Side-chain changes in a minibinder against NrdI

The target was NrdI, the class Ib ribonucleoside-diphosphate reductase assembly flavoprotein from Erysipelothrix sp.

Target sequence: MKVIYDSLSGKAKAFASNLGYEIVDIKEVKDQIVVGPLFLVTRNSGYGEIPQTTLAFMRKNYRSVIGIAVSSNRNWGRYYGAAGDSLERIYKIPCVLKFDGAGQDEDVKVVKEFLDKHK

Starting binder sequence: QTIMEKYADYNEEQVDELIAKMLKEYQKLSTMAYKNGLKKLPPKVYKMQEDLFNLHELPEEKERERLAAQ

Computed backbone of the complex, before any changes:
Amino acid sequence: MKVIYDSLSGKAKAFASNLGYEIVDIKEVKDQIVVGPLFLVTRNSGYGEIPQTTLAFMRKNYRSVIGIAVSSNRNWGRYYGAAGDSLERIYKIPCVLKFDGAGQDEDVKVVKEFLDKHK
Amino acid sequence: QTIMEKYADYNEEQVDELIAKMLKEYQKLSTMAYKNGLKKLPPKVYKMQEDLFNLHELPEEKERERLAAQ
């Protein structure tokens, strides 16, 4: 199990680092096939768009990704974590969690429980 | 007509280019829908999500069909 993070301000990286698995910066692997299973911690871009780095990675790796968590800001209202909804629908991969900023301990626990079930 | 049937003659490079183009258009339409105050995406945009998944699967599906014909 590896956690792939797509982080701009460090928030998705911080969340990923608390999950207890090896973390990989998406920028280092977006053009490669990574041996799974993988968990994706990504972010909203703009108005709930999927970051281009996440799109490049998923093009090659979506079959190995078992779940997605998305860092966003609750002030976005209807856009909150919308990138996660898009990824779930396009790739048929569960968006397990949308979290605010770098997330809370409760958020980390939700994702850790998901990952422990899918080992 | 399914997206798989429509683009059955595309090779992997053509499929890759189509996926990239469709993702770009999908994100444009999705963003415009939200900016215009829609709470849900239009049916066309949901259809594009389904089509994108199927296009990702197209090269492997064609390989399965090739092997089954042996």
């Amino acid at each position: 199990m590896k956690v792939i993070y797509d982080s701009l301000s460090g928030k998705a990286k911080a969340f990923a680092s608390n999950l207890g698995y090896e973390i990989v910066d998406i920028k280092e692997v977006k053009d490669q096939i990574v041996v799974g299973p993988l968990f994706l911690v990504t972010r909203n871009s703009g108005y709930g768009e999927i970051p281009q780095t996440t799109l490049a990675f998923m093009r090659k790796n979506y079959r190995s990704v078992i779940g997605i968590a998305v860092s966003s800001n609750r002030n976005w209202g209807r856009y909150y974590g919308a990138a996660g909804d898009s990824l779930e629908r396009i790739y048929k991969i569960p968006c397990v969690l949308k979290f605010d900023g770098a997330g809370q301990d409760e958020d980390v626990k939700v994702v850790k429980e998901f990952l422990d079930k899918h080992k | 007509q399914t997206i798989m049937e429509k683009y059955a003659d595309y090779n992997e490079e053509q499929v890759d280019e189509l996926i990239a183009k469709m993702l770009k258009e999908y994100q444009k339409l999705s963003t415009m829908a939200y900016k215009n105050g829609l709470k849900k995406l239009p049916p066309k945009v949901y259809k594009m999500q389904e089509d994108l998944f199927n296009l990702h699967e197209l090269p492997e599906e064609k390989e399965r069909e090739r092997l089954a014909a042996q």

All structures and binding outcomes here were computed rather than measured, and they may be mistaken.

1. The first variant combined Y26W in helix 2 with H56Y in helix 3, and its predicted effect relative to the starting design was strongly negative. Binder Y26 had hydrogen-bonded to target S86 and rested against I90, while binder H56 had nestled among target R59, Y62 and Y91, with a hydrogen bond to Y91. With both rings enlarged, the binder could not be placed reliably. Crowding was a plausible cause, at either site or both.

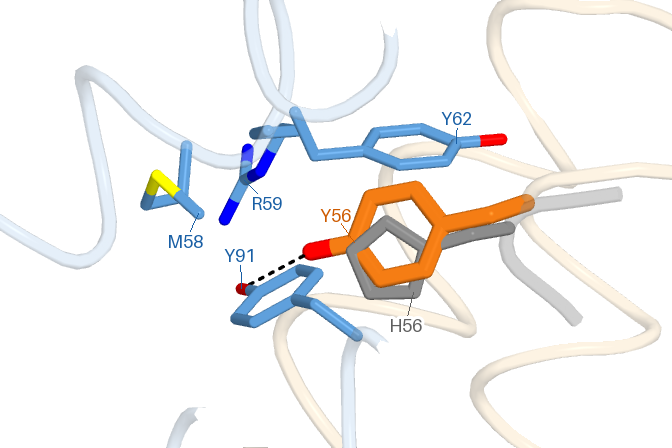
H56Y near target M58, R59, Y62 and Y91, with the old side chain in gray, the new one in orange and target residues in blue. Dashes in these pictures mark polar contacts in a single prediction; the text follows the consensus of the predictions, so the two can differ.

2. E60D, in helix 3, was inferior by the score to the starting design, which remained the current lead. Binder E60 had formed a salt bridge with target R63, whereas D60 made no lasting contact. Aspartate keeps the charge but is a methylene shorter, so it probably lacked the reach. A new salt bridge between binder E50 and target K92 apparently did not compensate.

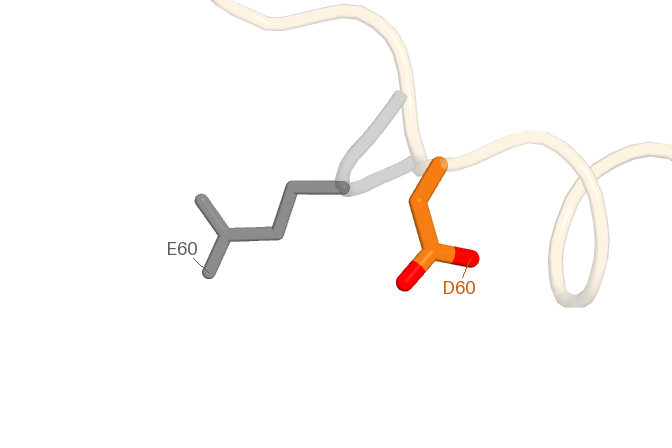
E60D, with the old binder overlaid on the new pose and no target residue near enough to draw.

3. Y34L in helix 2 and Y46R in helix 3 made the design much more likely to bind, by the model. Binder L34 still lay against target Y79 and kept the backbone hydrogen bond to R78, though not the one to Y79. Binder Y46 had leaned on target R89, but R46 found no steady partner. Binder T31 and K35 also lost contact with target Y47, and T31 lost its hydrogen bond to target E49. These losses did not explain the gain, and neither mutation could be credited alone. The variant became the current lead.

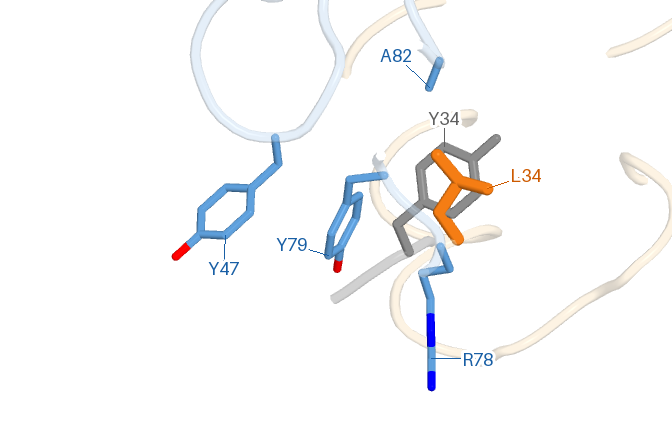
Y34L beside target Y47, R78, Y79 and A82.

4. With I19V and Y26K, both in helix 2, the design was far inferior to the current lead by the score. Binder I19 had touched target R59, and binder Y26 had engaged target S86 and I90. No dependable complex emerged for the variant. Valine offers less nonpolar surface than isoleucine, and lysine replaces a rigid ring with a flexible, charged chain, so either could have loosened the fit.

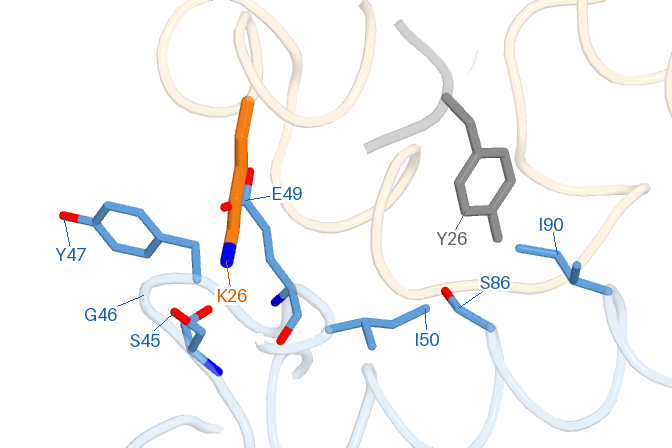
Y26K overlaid on the earlier design's pose, with target S45, G46, Y47, E49, I50, S86 and I90.

5. The single mutation H56N had a strongly negative predicted effect. Binder N56 kept contact with target Y62 but gave up R59 and Y91, including the hydrogen bond to Y91. Asparagine can mimic some of histidine's hydrogen bonding, but the smaller amide seemed unable to span this site.

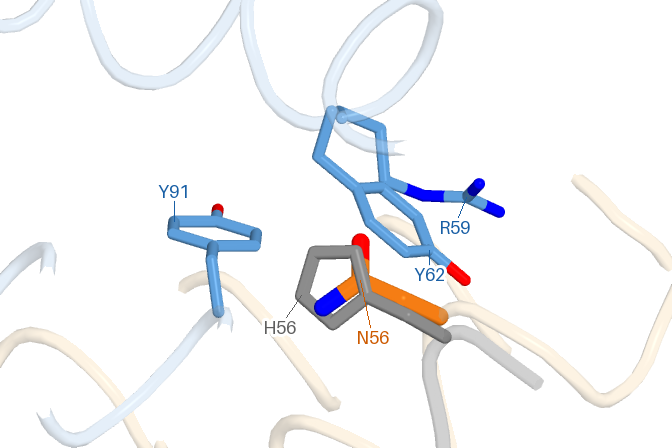
H56N among target R59, Y62 and Y91.

6. Pairing L34P with E57K left the design much less likely to bind, by the model. Binder P34 only grazed target R78, without the former backbone hydrogen bond or the contact with Y79, although binder K35 now rested on R78. In helix 3, binder E57 had hydrogen-bonded to target Y62 and formed a salt bridge with R63; K57 merely brushed Y62. Proline may have distorted helix 2, and lysine may have been repelled by target R63.

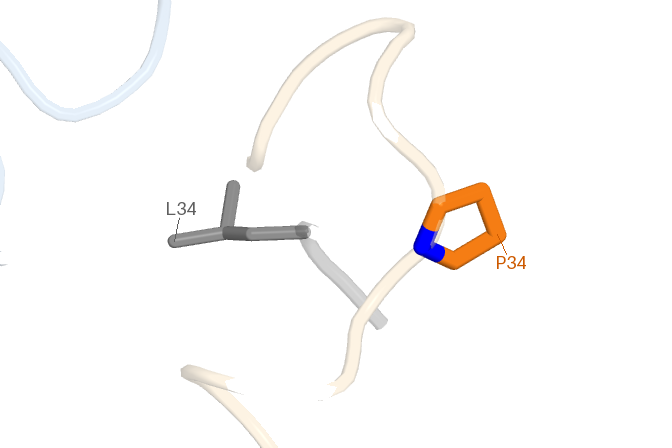
L34P, with the old binder superimposed on the new pose and no target residue within drawing range.

7. H56Y, made alone on the current lead, was far inferior by the score. The histidine had fitted against target R59, Y62 and Y91, whereas the tyrosine variant had no trustworthy binding arrangement. Since both a smaller amide and a larger ring had fared poorly, the site appeared to depend on histidine's particular size and hydrogen-bonding geometry. This mutation might also have sufficed to explain variant 1, leaving the effect of Y26W unknown.

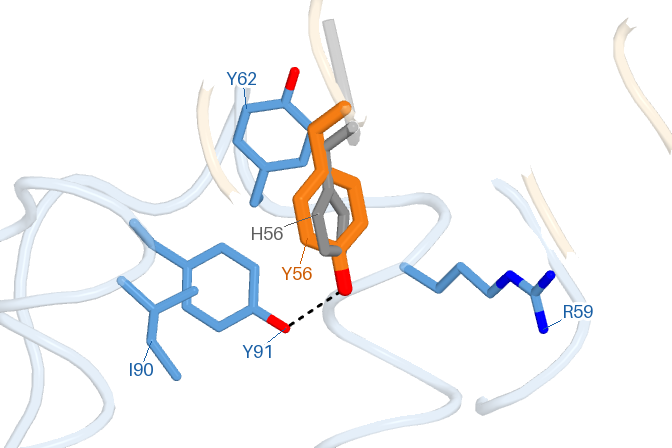
H56Y with target R59, Y62, I90 and Y91.

8. L34Y restored the starting tyrosine and was combined with E60V; the predicted effect was negative. Binder Y34 retained the contacts with target R78 and Y79 and added A82. Binder V60 touched target R63 but could not form a salt bridge. Elsewhere, binder D16 met target R59 and binder T31 met target Y47, so added contacts did not guarantee a better result. The lost salt bridge offered an explanation consistent with E60D, but the tyrosine could also have contributed.

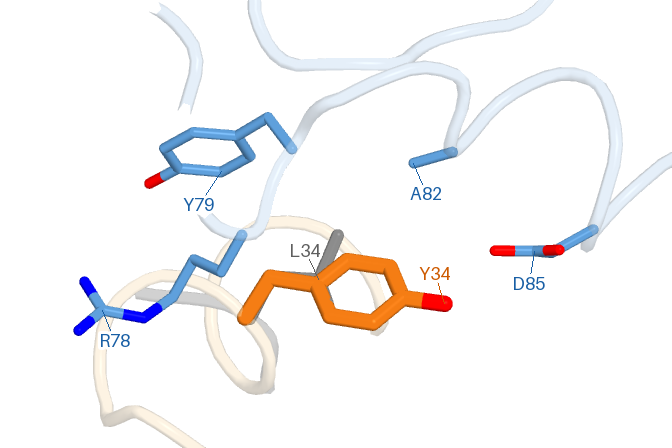
L34Y near target R78, Y79, A82 and D85.

9. After L52H, in helix 3, the design was much less likely to bind, by the model. Binder L52 had made a hydrophobic contact with target I90, and the variant could not be positioned with confidence. A flat, polar imidazole was probably a poor match for that aliphatic surface.

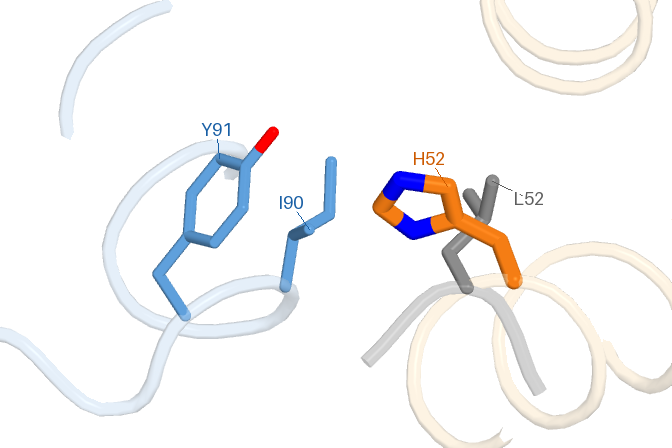
L52H next to target I90 and Y91.

10. For L23R in helix 2 together with F53L in helix 3, the predicted effect was strongly negative. Binder L23 had rested on target L55, and the ring of binder F53 had lain among target Y62, I90, Y91 and K92. The variant's placement was too uncertain to assign contacts. Putting a charge at a hydrophobic contact, removing a broad aromatic surface, or both could have been responsible.

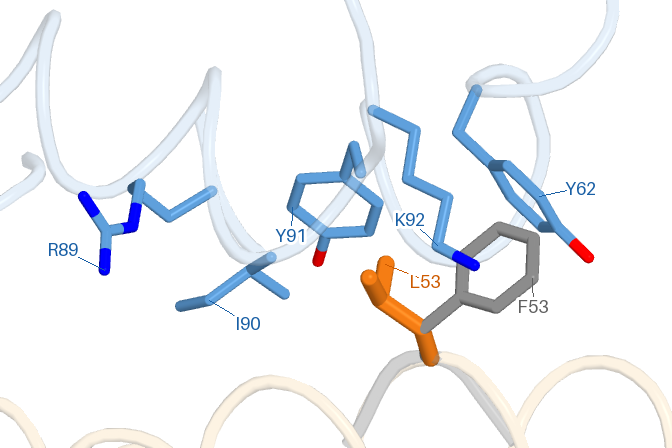
F53L superimposed on the earlier design's pose, with target Y62, R89, I90, Y91 and K92.

11. The binder mutation Q49E, in helix 3, was superior by the score. Like the glutamine, binder E49 lay against target R89 and I90, but it also formed a salt bridge with R89. Binder Y26 gained a hydrogen bond to the same arginine. Glutamate has nearly the shape of glutamine, so the benefit probably came from adding a complementary charge while preserving the fit. This variant became the current lead, carrying Y34L and Y46R as well.

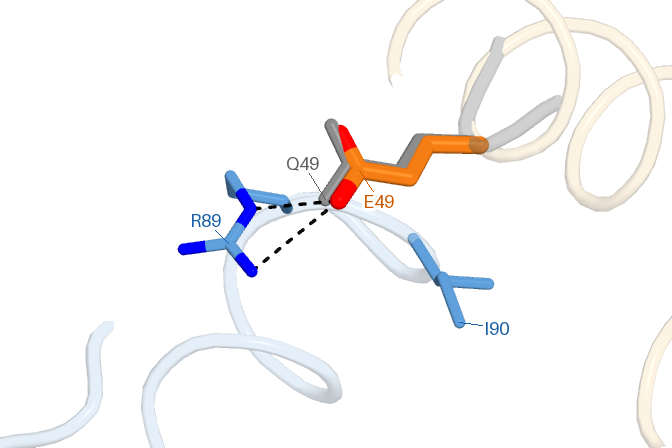
Q49E beside target R89 and I90.

12. The reversion R46Y, combined with H56N, was far inferior to the current lead by the score. Binder R46 had sat near the positive charge of target R89, and Y46 replaced that potential repulsion with a close contact. Binder N56 touched target Y62 and made a backbone hydrogen bond to R63, but lost R59 and Y91. The hydrogen bond between binder Y26 and target R89 also disappeared. H56N alone had been very costly, so the result said little about R46Y.

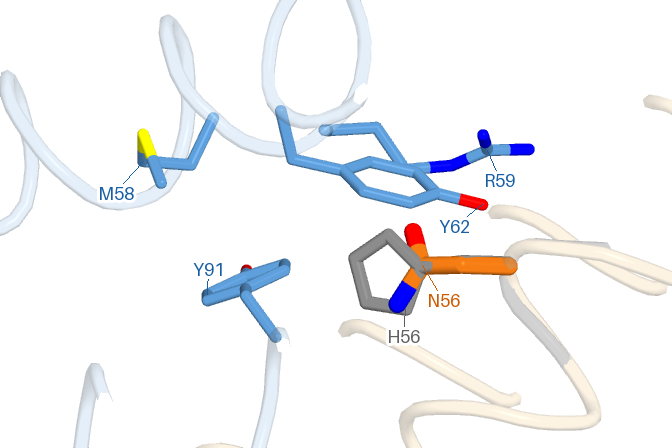
H56N with target M58, R59, Y62 and Y91.

13. L38A, in a binder loop, left the design about as likely to bind, by the model. Neither leucine nor alanine made a persistent contact with the target, which suggested that this side chain contributed little to the interface. The mutation was not carried forward.

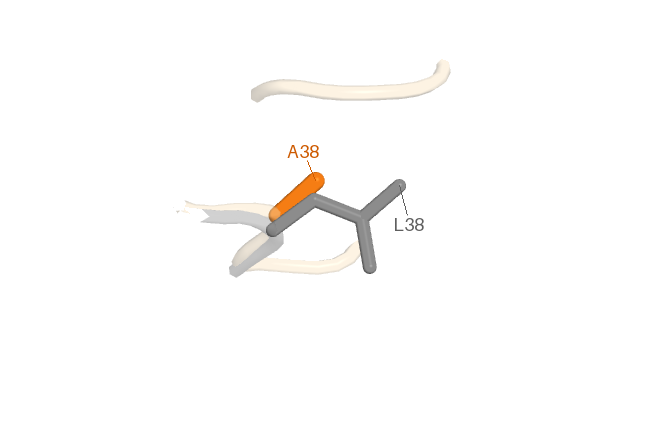
L38A, with no target residue close enough to show.

14. The predicted effect of L52Y was strongly negative. Leucine had sat against target I90, while tyrosine gave no reliable bound structure. Taken with L52H, this suggested that the position suited an aliphatic side chain better than a rigid ring bearing polar atoms, although shape and polarity were not separated.

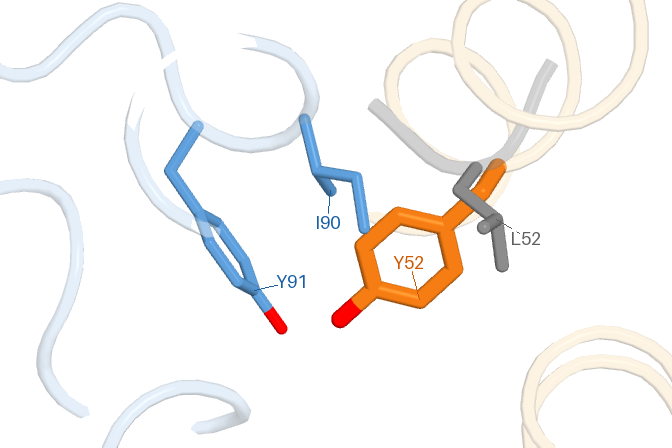
L52Y overlaid on the earlier design's pose, near target I90 and Y91.

15. R64E reversed a charge in helix 3 and was inferior by the score. Neither residue at binder position 64 engaged the target steadily, so direct contacts did not explain the result.

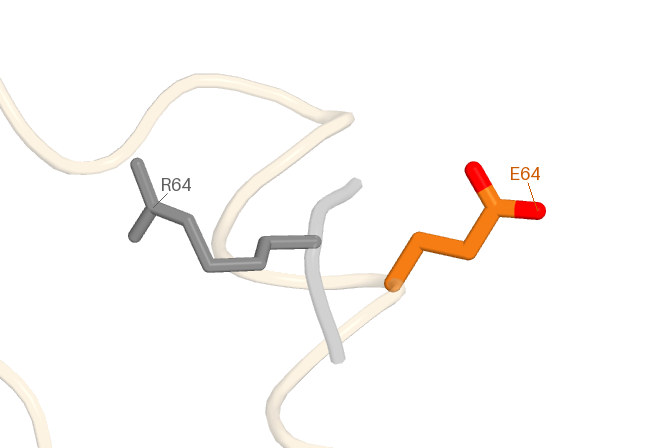
R64E, with the old binder overlaid on the new pose and no target residue near enough to appear.

16. A variant carrying F53Y and H56N was much less likely to bind than the current lead, by the model. Binder Y53 stayed against target I90, Y91 and K92 but lost Y62, and binder N56 kept only target Y62. Binder K35 gained contact with target Y79, while binder Y26 lost its hydrogen bond to target R89. H56N could have accounted for the decline, so tolerance of a hydroxyl at position 53 remained unresolved.

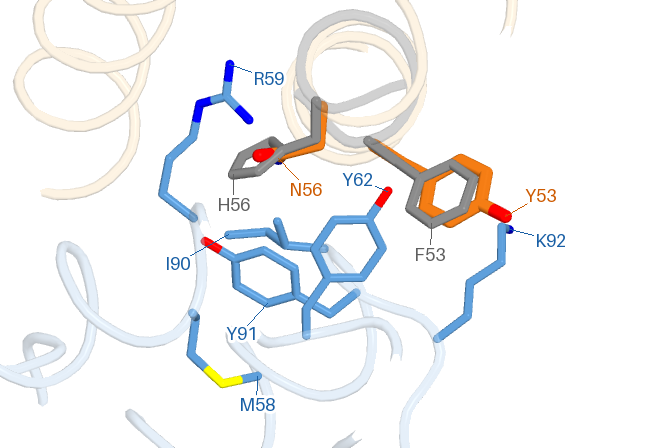
H56N and F53Y with target M58, R59, Y62, I90, Y91 and K92.

The best design overall was variant 11, with Y34L, Y46R and Q49E. It was far superior to the starting design by the score, and its interface was predicted with confidence.

Final binder sequence: QTIMEKYADYNEEQVDELIAKMLKEYQKLSTMALKNGLKKLPPKVRKMEEDLFNLHELPEEKERERLAAQ

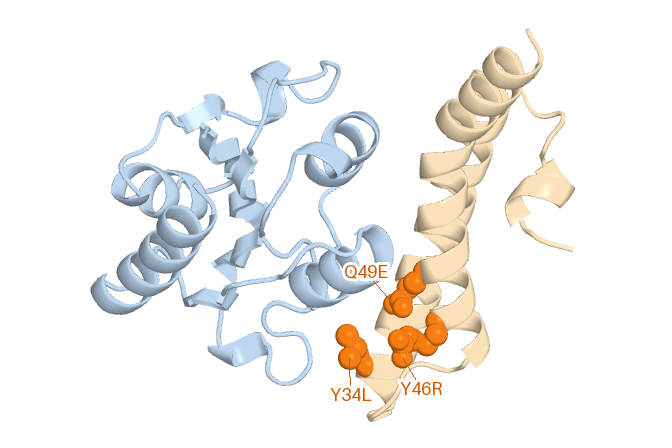
The whole final complex, with the target in pale blue, the binder in pale orange and side chains that differ from the start as orange spheres.

For this target, the predictions favored a close fit between binder helix 3 and the surface around target Y62, I90 and Y91. The clearest preferences were histidine at binder position 56, hydrogen-bonded to target Y91, and leucine at 52, against target I90. Aromatic F53 and Y26 of the binder covered the same patch, and its aliphatic I19 and L23 met target R59 and L55, respectively, though these were changed only in double mutants.

Around that core, the predictions favored acidic side chains able to reach the target's arginines. Glutamate was preferred at binder position 49, facing target R89, and at 60, facing target R63. Binder E57 also paired with R63, and binder D16 with target R59. Along helix 2, binder Q27 hydrogen-bonded to the backbone of target I50, and the backbone at binder positions 34 and 35 engaged the target loop holding R78 and Y79. Binder L34 and R46 were favored as a pair, despite the like charge near R46, and their separate contributions stayed unknown.

The predictions argued against asparagine or tyrosine at binder position 56, polar rings at 52, a shorter acid at 60 and glutamate at 64. With less certainty, because the mutations came in pairs, they also discouraged proline at 34 and positive charges at 23, 26 and 57.